Designing a minibinder against a bacterial iron transport-associated domain

The site on this bacterial iron transport-associated domain poses a mixed chemical problem. Its strands offer backbone groups that can form hydrogen bonds, along with aliphatic and aromatic side chains, while its loops carry many acidic residues and several lysines. A binder has to cover the nonpolar surface without crowding it, and compensate any polar group that it takes away from water.

The target sequence is: MFHANEACDGKGTLTVKDGKMTFHVSLASKNIVNLFVGKAEDAQKDGAELLEPTTDEVTYSDGETEEVYGFDIPVEAVDEEFDLALLGTKGTWYDHVVSISNPEKTES

The starting binder, 83 residues long, is: GEVVNFPIPANAAELRKYFPDGSPIPARIVYINPPPIDDNISEDEINIYAAFMPKYIRKIFKKLKLSKKQKIKLLRRAVKALQ

The predicted pose of the binder on its target:
Amino acid sequence: MFHANEACDGKGTLTVKDGKMTFHVSLASKNIVNLFVGKAEDAQKDGAELLEPTTDEVTYSDGETEEVYGFDIPVEAVDEEFDLALLGTKGTWYDHVVSISNPEKTES
Amino acid sequence: GEVVNFPIPANAAELRKYFPDGSPIPARIVYINPPPIDDNISEDEINIYAAFMPKYIRKIFKKLKLSKKQKIKLLRRAVKALQ
Repeated sequence: MFHANEACDGKGTLTVKDGKMTFHVSLASKNIVNLFVGKAEDAQKDGAELLEPTTDEVTYSDGETEEVYGFDIPVEAVDEEFDLALLGTKGTWYDHVVSISNPEKTES
Repeated sequence: GEVVNFPIPANAAELRKYFPDGSPIPARIVYINPPPIDDNISEDEINIYAAFMPKYIRKIFKKLKLSKKQKIKLLRRAVKALQ
């Protein structure tokens, strides 16, 4: 099981707003330049709506900061598998199956 | 944080019962049955896997100036250890 950036305790942030659910994740680098909810084959078709990265700043426990890419991923349900295609810096799409899991109450 | 017990899978309406509209909910992205990392994996694919790895693993990659084969070996161990 892979984790989001450790500066975020290996977690992303799920937000439920206006009847929609969105998962924001800050990654460990800028090595994923786009995502697509679906299969890699479909991501490459005309009219595919690709997810564009955000530029996130993360701060590690040692005080070091880093600029990484993040993504806002639309999610239909927690603990539901969905296809997520990832585009690398060399222009190749990769297929993955993922779920958003383990929602928690945050200590405030 | 405490994991909230609710019906699975849980859509937006179900989560809204437990969380205020717009509130941040820590959660994890989980890979389901990831494909095995074989010797033919590209450097680009290695970097994609590394994008989800903890910082200490990525520092090992940089600090030791690993070859592609060494990166694949370490990545296989790290993926297996995180399962």

All structures and binding outcomes described here come from computation, not from measurement.

In the starting model, the binder's strand 1 makes backbone hydrogen bonds with target L14, G12, S101, S99 and V97. Helix 2 lies against target F2, I32 and Y94, and helix 3 presents basic side chains to target D62, E64 and E66. Each trial makes one or two replacements in the running best, initially the starting binder, and is compared with it.

Trial 1. A27W is predicted to destabilize the complex. Binder A27 sits in strand 1, where its backbone hydrogen-bonds to target G12 and its methyl group rests against target F23. The tryptophan variant cannot be placed on the target with confidence, so its contacts are unknown. A reasonable inference is that an indole ring does not fit where a methyl group did. Alanine stays.

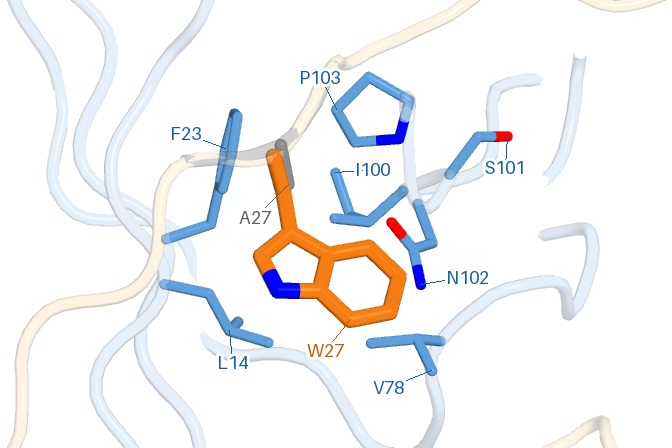
A27W is shown near target L14, F23, V78 and I100, with the old side chain in gray, the new one in orange and the target's residues in blue. Only one of the repeated predictions is pictured each time, with dashes for its possible hydrogen bonds; the text counts only contacts that most of the models share.

Trial 2. With P9K, the predicted stability of the complex is essentially unchanged. Proline in this binder loop touches target E80, and lysine does the same. A positive charge beside a glutamate looks attractive, but no salt bridge appears in the model, so proximity alone seems to offer little. The replacement is not kept.

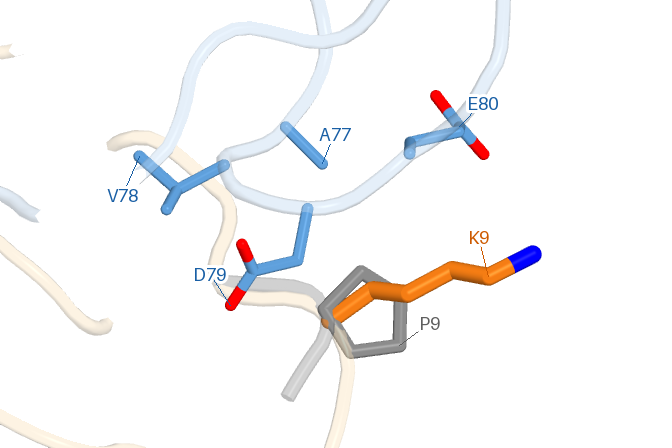
P9K is shown beside target A77, V78, D79 and E80.

Trial 3. V4D is predicted neither to stabilize nor to destabilize the complex. Binder V4, in the N-terminal loop, shares a backbone hydrogen bond with target P103, whereas aspartate only grazes that residue. Elsewhere, binder I29 gains contact with target F2 as binder Y49 and M53 lose it. Such changes may offset one another, or the lost bond may count for little. The running best retains valine.

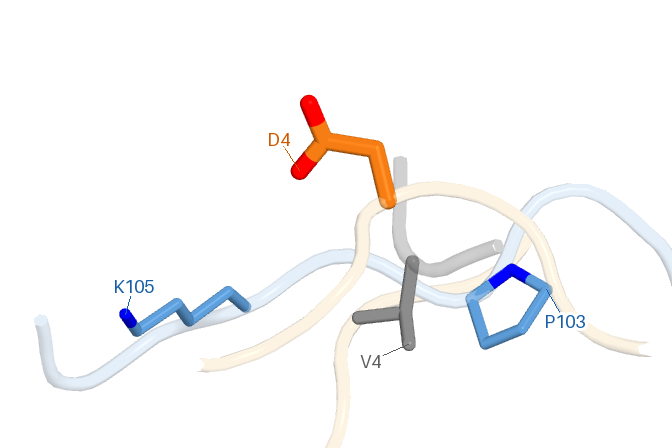
V4D is drawn with target P103 and K105.

Trial 4. The replacement L82K leaves predicted stability about where it was. Leucine in binder helix 4 only just reaches target M1 and H3. Lysine makes fuller contact with H3, while binder V30 loses touch with target M1. The position appears peripheral enough to accept either a nonpolar or a charged side chain, and leucine remains.

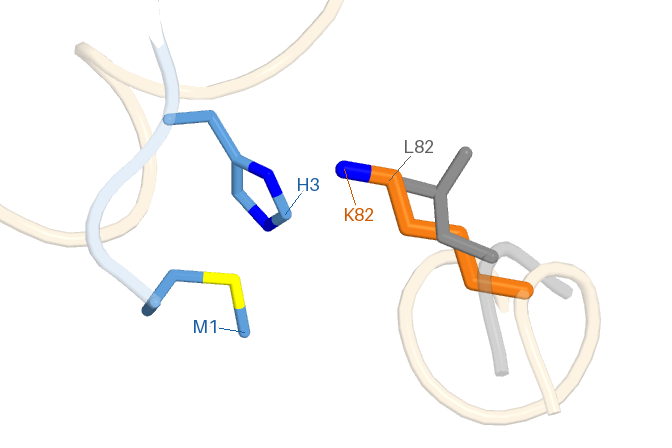
L82K appears next to target M1 and H3.

Trial 5. G1L has no appreciable effect on the computed stability of the complex. The binder's first residue brushes target E104 and K105 as glycine, and lies against target T106 as leucine. Chain ends are often mobile, which may be why the added contact earns nothing. It is not carried forward.

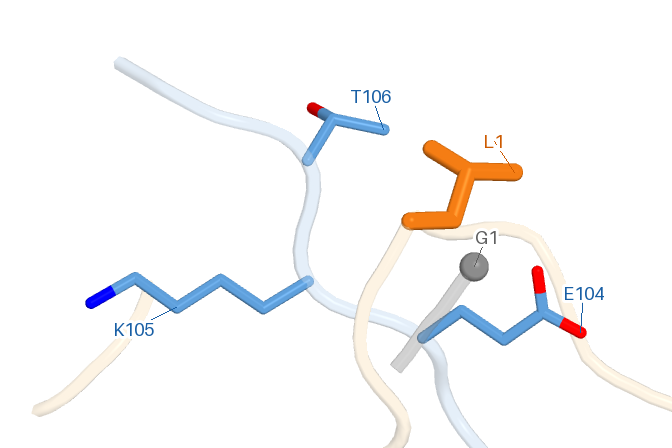
G1L is shown with target E104, K105 and T106.

Trial 6. Together, A10M and A50N are predicted to be neutral. In its binder loop, methionine preserves the backbone hydrogen bond that A10 makes with target V78. In helix 2, A50 has a marginal contact with target A28, and asparagine finds no lasting partner. Binder F19 gains contact with target P103, but binder D21 lets go of target K17 and D18. Both replacements could be harmless, or their effects could cancel. Neither is kept.

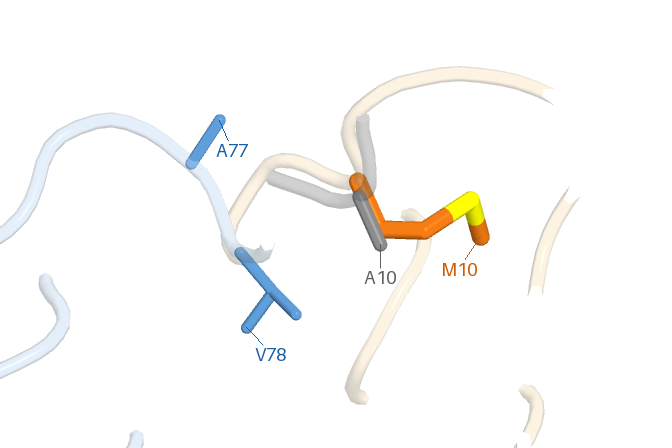
A10M is drawn beside target A77 and V78.

Trial 7. The pair Y31F and E45Y is predicted to stabilize the complex. In binder strand 1, phenylalanine keeps the contacts of tyrosine with target F2, H96 and V98 while shedding the hydroxyl group. In helix 2, E45 touches only target Y94, whereas tyrosine also lies against target H96 and hydrogen-bonds to it. A ring at position 45 plausibly suits these aromatic neighbors better than a carboxylate, and a less polar ring at 31 may be easier to bury. Neither replacement is tested alone, so the credit belongs to the pair. Both enter the running best.

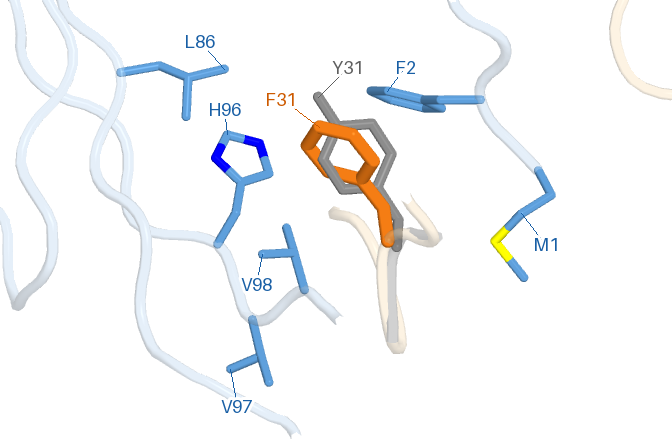
Y31F is shown among target F2, L86, H96 and V98.

Trial 8. Predicted stability falls with I25W. Binder I25, in strand 1, has a backbone hydrogen bond to target L14 and nestles against both L14 and target P103. Tryptophan keeps the bond and the P103 contact, but trades packing with L14 for target E104 and K105. Binder F19 loses its own contacts with those same residues, which suggests that the large ring displaces a useful neighbor. Isoleucine is retained.

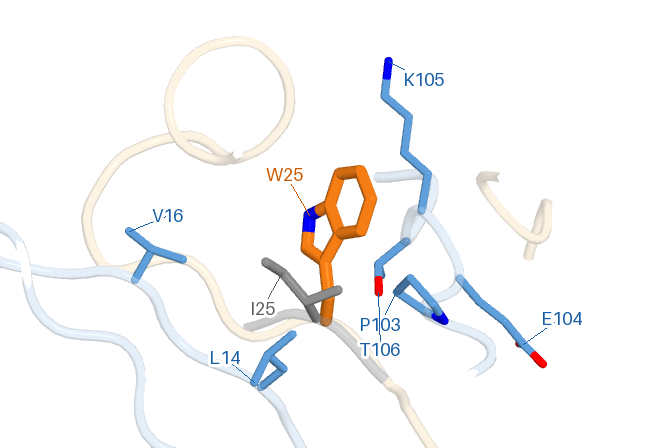
I25W is drawn with target L14, P103, E104 and K105.

Trial 9. K55R stabilizes the modelled complex. In the running best, this helix 3 lysine makes a backbone hydrogen bond to target E6, leans on target Y60 and forms a salt bridge with target E64. Arginine preserves all of this and also bridges to target D62. Lysine reaches D62 in the starting model too, so the likely advantage is that the broad guanidinium group engages neighboring carboxylates more consistently. R55 joins the running best.

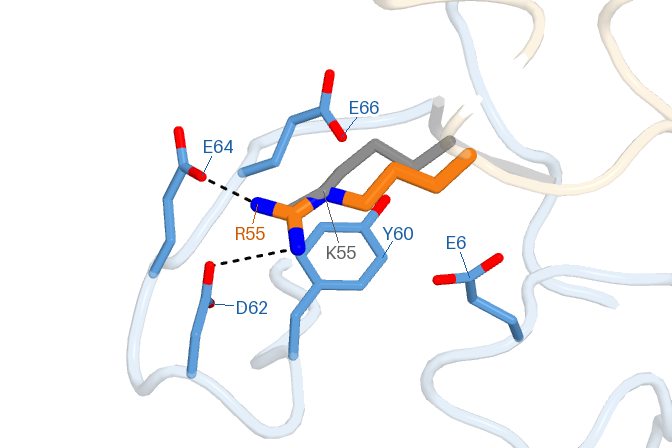
K55R is shown with target E6, Y60, D62, E64 and E66.

Trial 10. Combining A12V with A51V is predicted to destabilize the complex. In binder helix 1, valine extends the contact of A12 with target G19 to target V16 and K20. In helix 2, A51 has a backbone hydrogen bond with target A28 and touches target I32, while valine touches A28 and bonds to the backbone of target D9 and G10 instead. The binder shifts on the target, and its F31 and P34 come away from target F2. Branched side chains may be too bulky for the original fit, although the trial cannot say which is responsible. Both alanines stay.

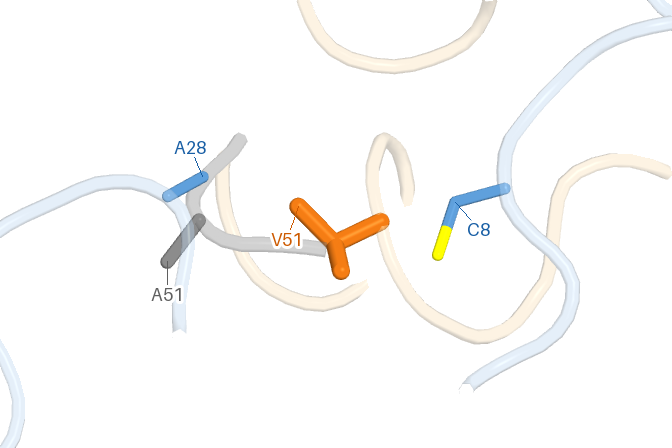
A51V is shown near target C8 and A28, with the old binder superimposed on the new pose.

Trial 11. F19D makes the predicted complex less stable. The ring of binder F19 extends from a loop to lie against target E104 and K105, and aspartate holds no persistent contact there. Glutamate and lysine have methylene groups that a ring can cover, and a short carboxylate probably cannot do that job. It may also be repelled by E104. The running best keeps phenylalanine.

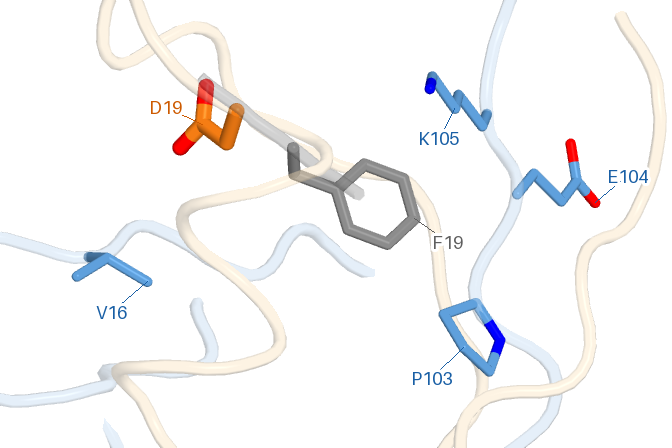
F19D is drawn near target V16, P103, E104 and K105.

Trial 12. For A50L, the prediction is a more stable complex. Alanine in binder helix 2 skims target A28, and leucine makes similarly faint contact with target A28 and N31. Elsewhere, binder I32 loses contact with target V98. These contacts do not explain the gain. L50 is carried into the running best.

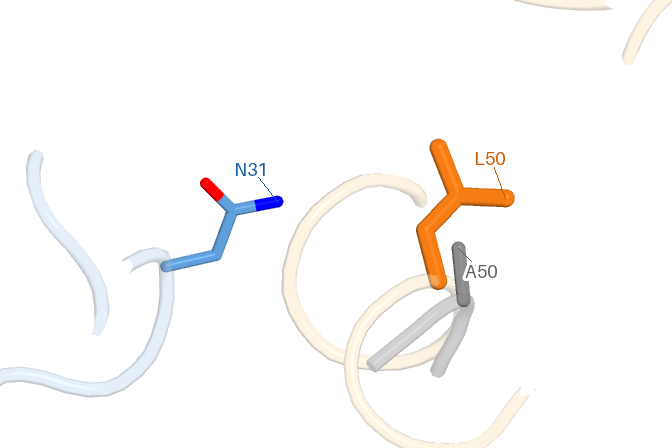
A50L appears beside target N31.

Trial 13. S23Q and I29S, made together, are expected to destabilize the complex. At binder loop position 23, serine and glutamine alike hardly reach target L14 and T15. The change in strand 1 is greater: binder I29 sits against the nonpolar target residues F23, V98 and I100, and serine keeps only F23 of these, while touching target F2 and hydrogen-bonding to its backbone. Lost hydrophobic packing is a plausible cause, but the two replacements are not separated. Both are set aside.

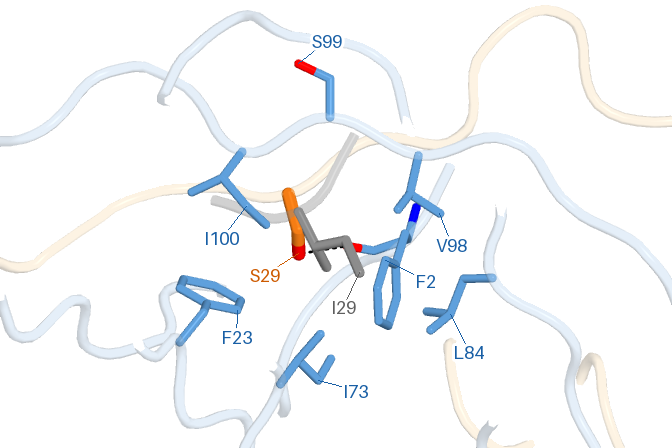
I29S is shown among target F2, F23, V98 and I100.

Trial 14. F19L destabilizes the complex in the prediction. In the current running best, binder F19 covers target P103, E104 and K105. Leucine, like aspartate before it, fails to stay in contact with the target, and binder V4 also loses its backbone hydrogen bond to P103. Since leucine is nonpolar, the two results suggest that this position needs the reach and flat face of a ring as well as hydrophobicity. F19 remains.

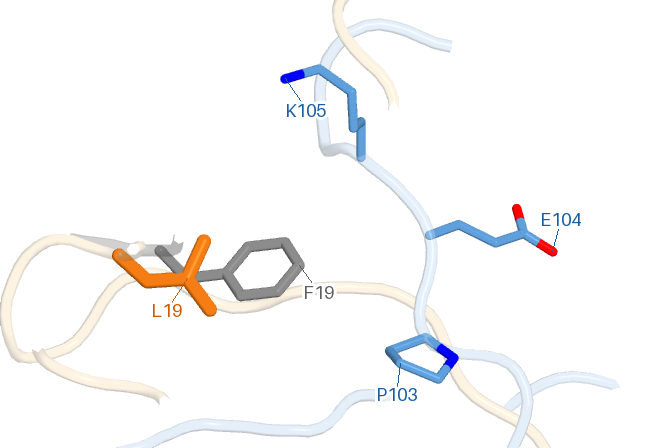
F19L is drawn with target P103, E104 and K105.

Trial 15. A less stable complex is predicted for I25V with P26T. Both strand 1 positions keep their backbone hydrogen bonds, to target L14 and E104 respectively. Valine still touches L14 but no longer reaches target P103, and threonine lies against target K11 where proline lay against E104. The shorter side chain at 25, the loss of proline's rigidity and packing at 26, or both could be responsible. Neither replacement is adopted.

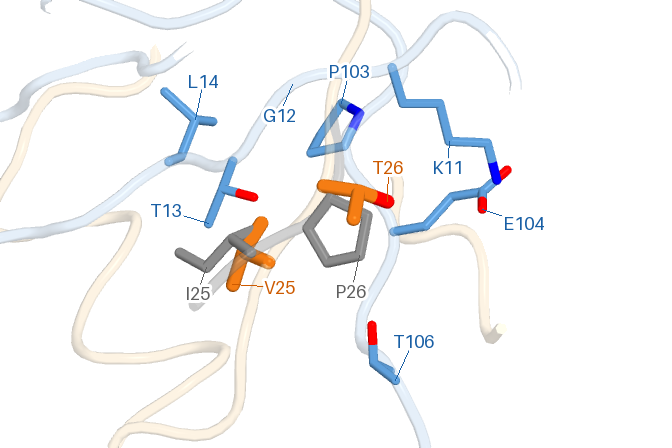
I25V and P26T are shown with target K11, L14, P103 and E104.

Trial 16. F31N is predicted to destabilize the complex. Binder F31, in strand 1, contacts target F2, H96 and V98. Asparagine touches target M1 and F2, and hydrogen-bonds to H96 and to the backbone of target F2 and V97, but gives up the packing against H96 and V98. The new bonds probably do little more than replace bonds to water, and so fail to make up for the surface that either aromatic residue covers here. Phenylalanine is kept.

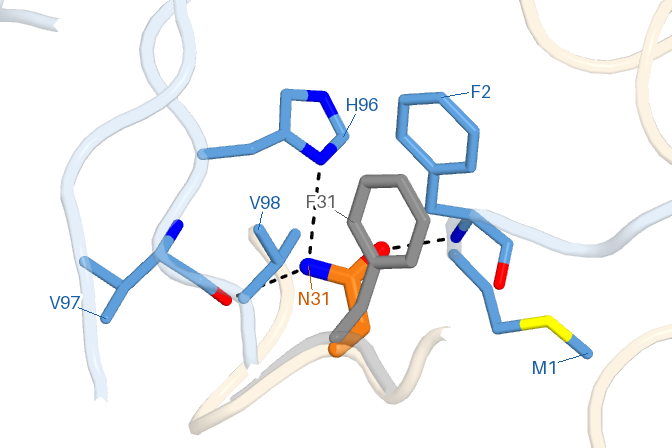
F31N is drawn among target M1, F2, H96, V97 and V98.

The best design overall is the one from trial 12, carrying Y31F, E45Y, A50L and K55R. Its complex is predicted to be far more stable than that of the starting binder, and its interface is modelled with confidence.

Its sequence is: GEVVNFPIPANAAELRKYFPDGSPIPARIVFINPPPIDDNISEDYINIYLAFMPRYIRKIFKKLKLSKKQKIKLLRRAVKALQ

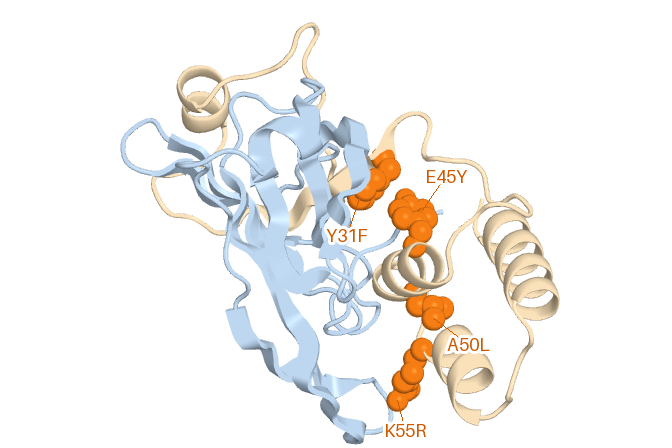
The whole final complex is shown with the target in pale blue, the binder in pale orange and the side chains that differ from the start as orange spheres.

The predictions favor a binder whose strand 1 hydrogen-bonds to the target backbone and carries nonpolar side chains of well-matched size. That means isoleucine at 25 for target L14 and P103, a small residue at 27 beside target F23, and an aromatic ring at 31 for target F2, H96 and V98. Paired replacements also support keeping binder P26 and I29, though less directly. In the preceding loop, position 19 does best with phenylalanine over target P103, E104 and K105.

On the helices, the favored design has tyrosine at 45 against target Y94 and H96, a choice tested only together with F31, and arginine at 55 facing target D62 and E64. Binder R58 and K59 add salt bridges to the same acidic region. Leucine is preferred at 50 for reasons the contacts leave open, and positions 12 and 51 are safest kept small.

The predictions argue against adding bulk where the fit is already close, removing the rings at 19 and 31, and trading nonpolar packing for small polar side chains. The replacements tried near the binder's ends, including a lysine beside an acidic target loop, bring no predicted benefit.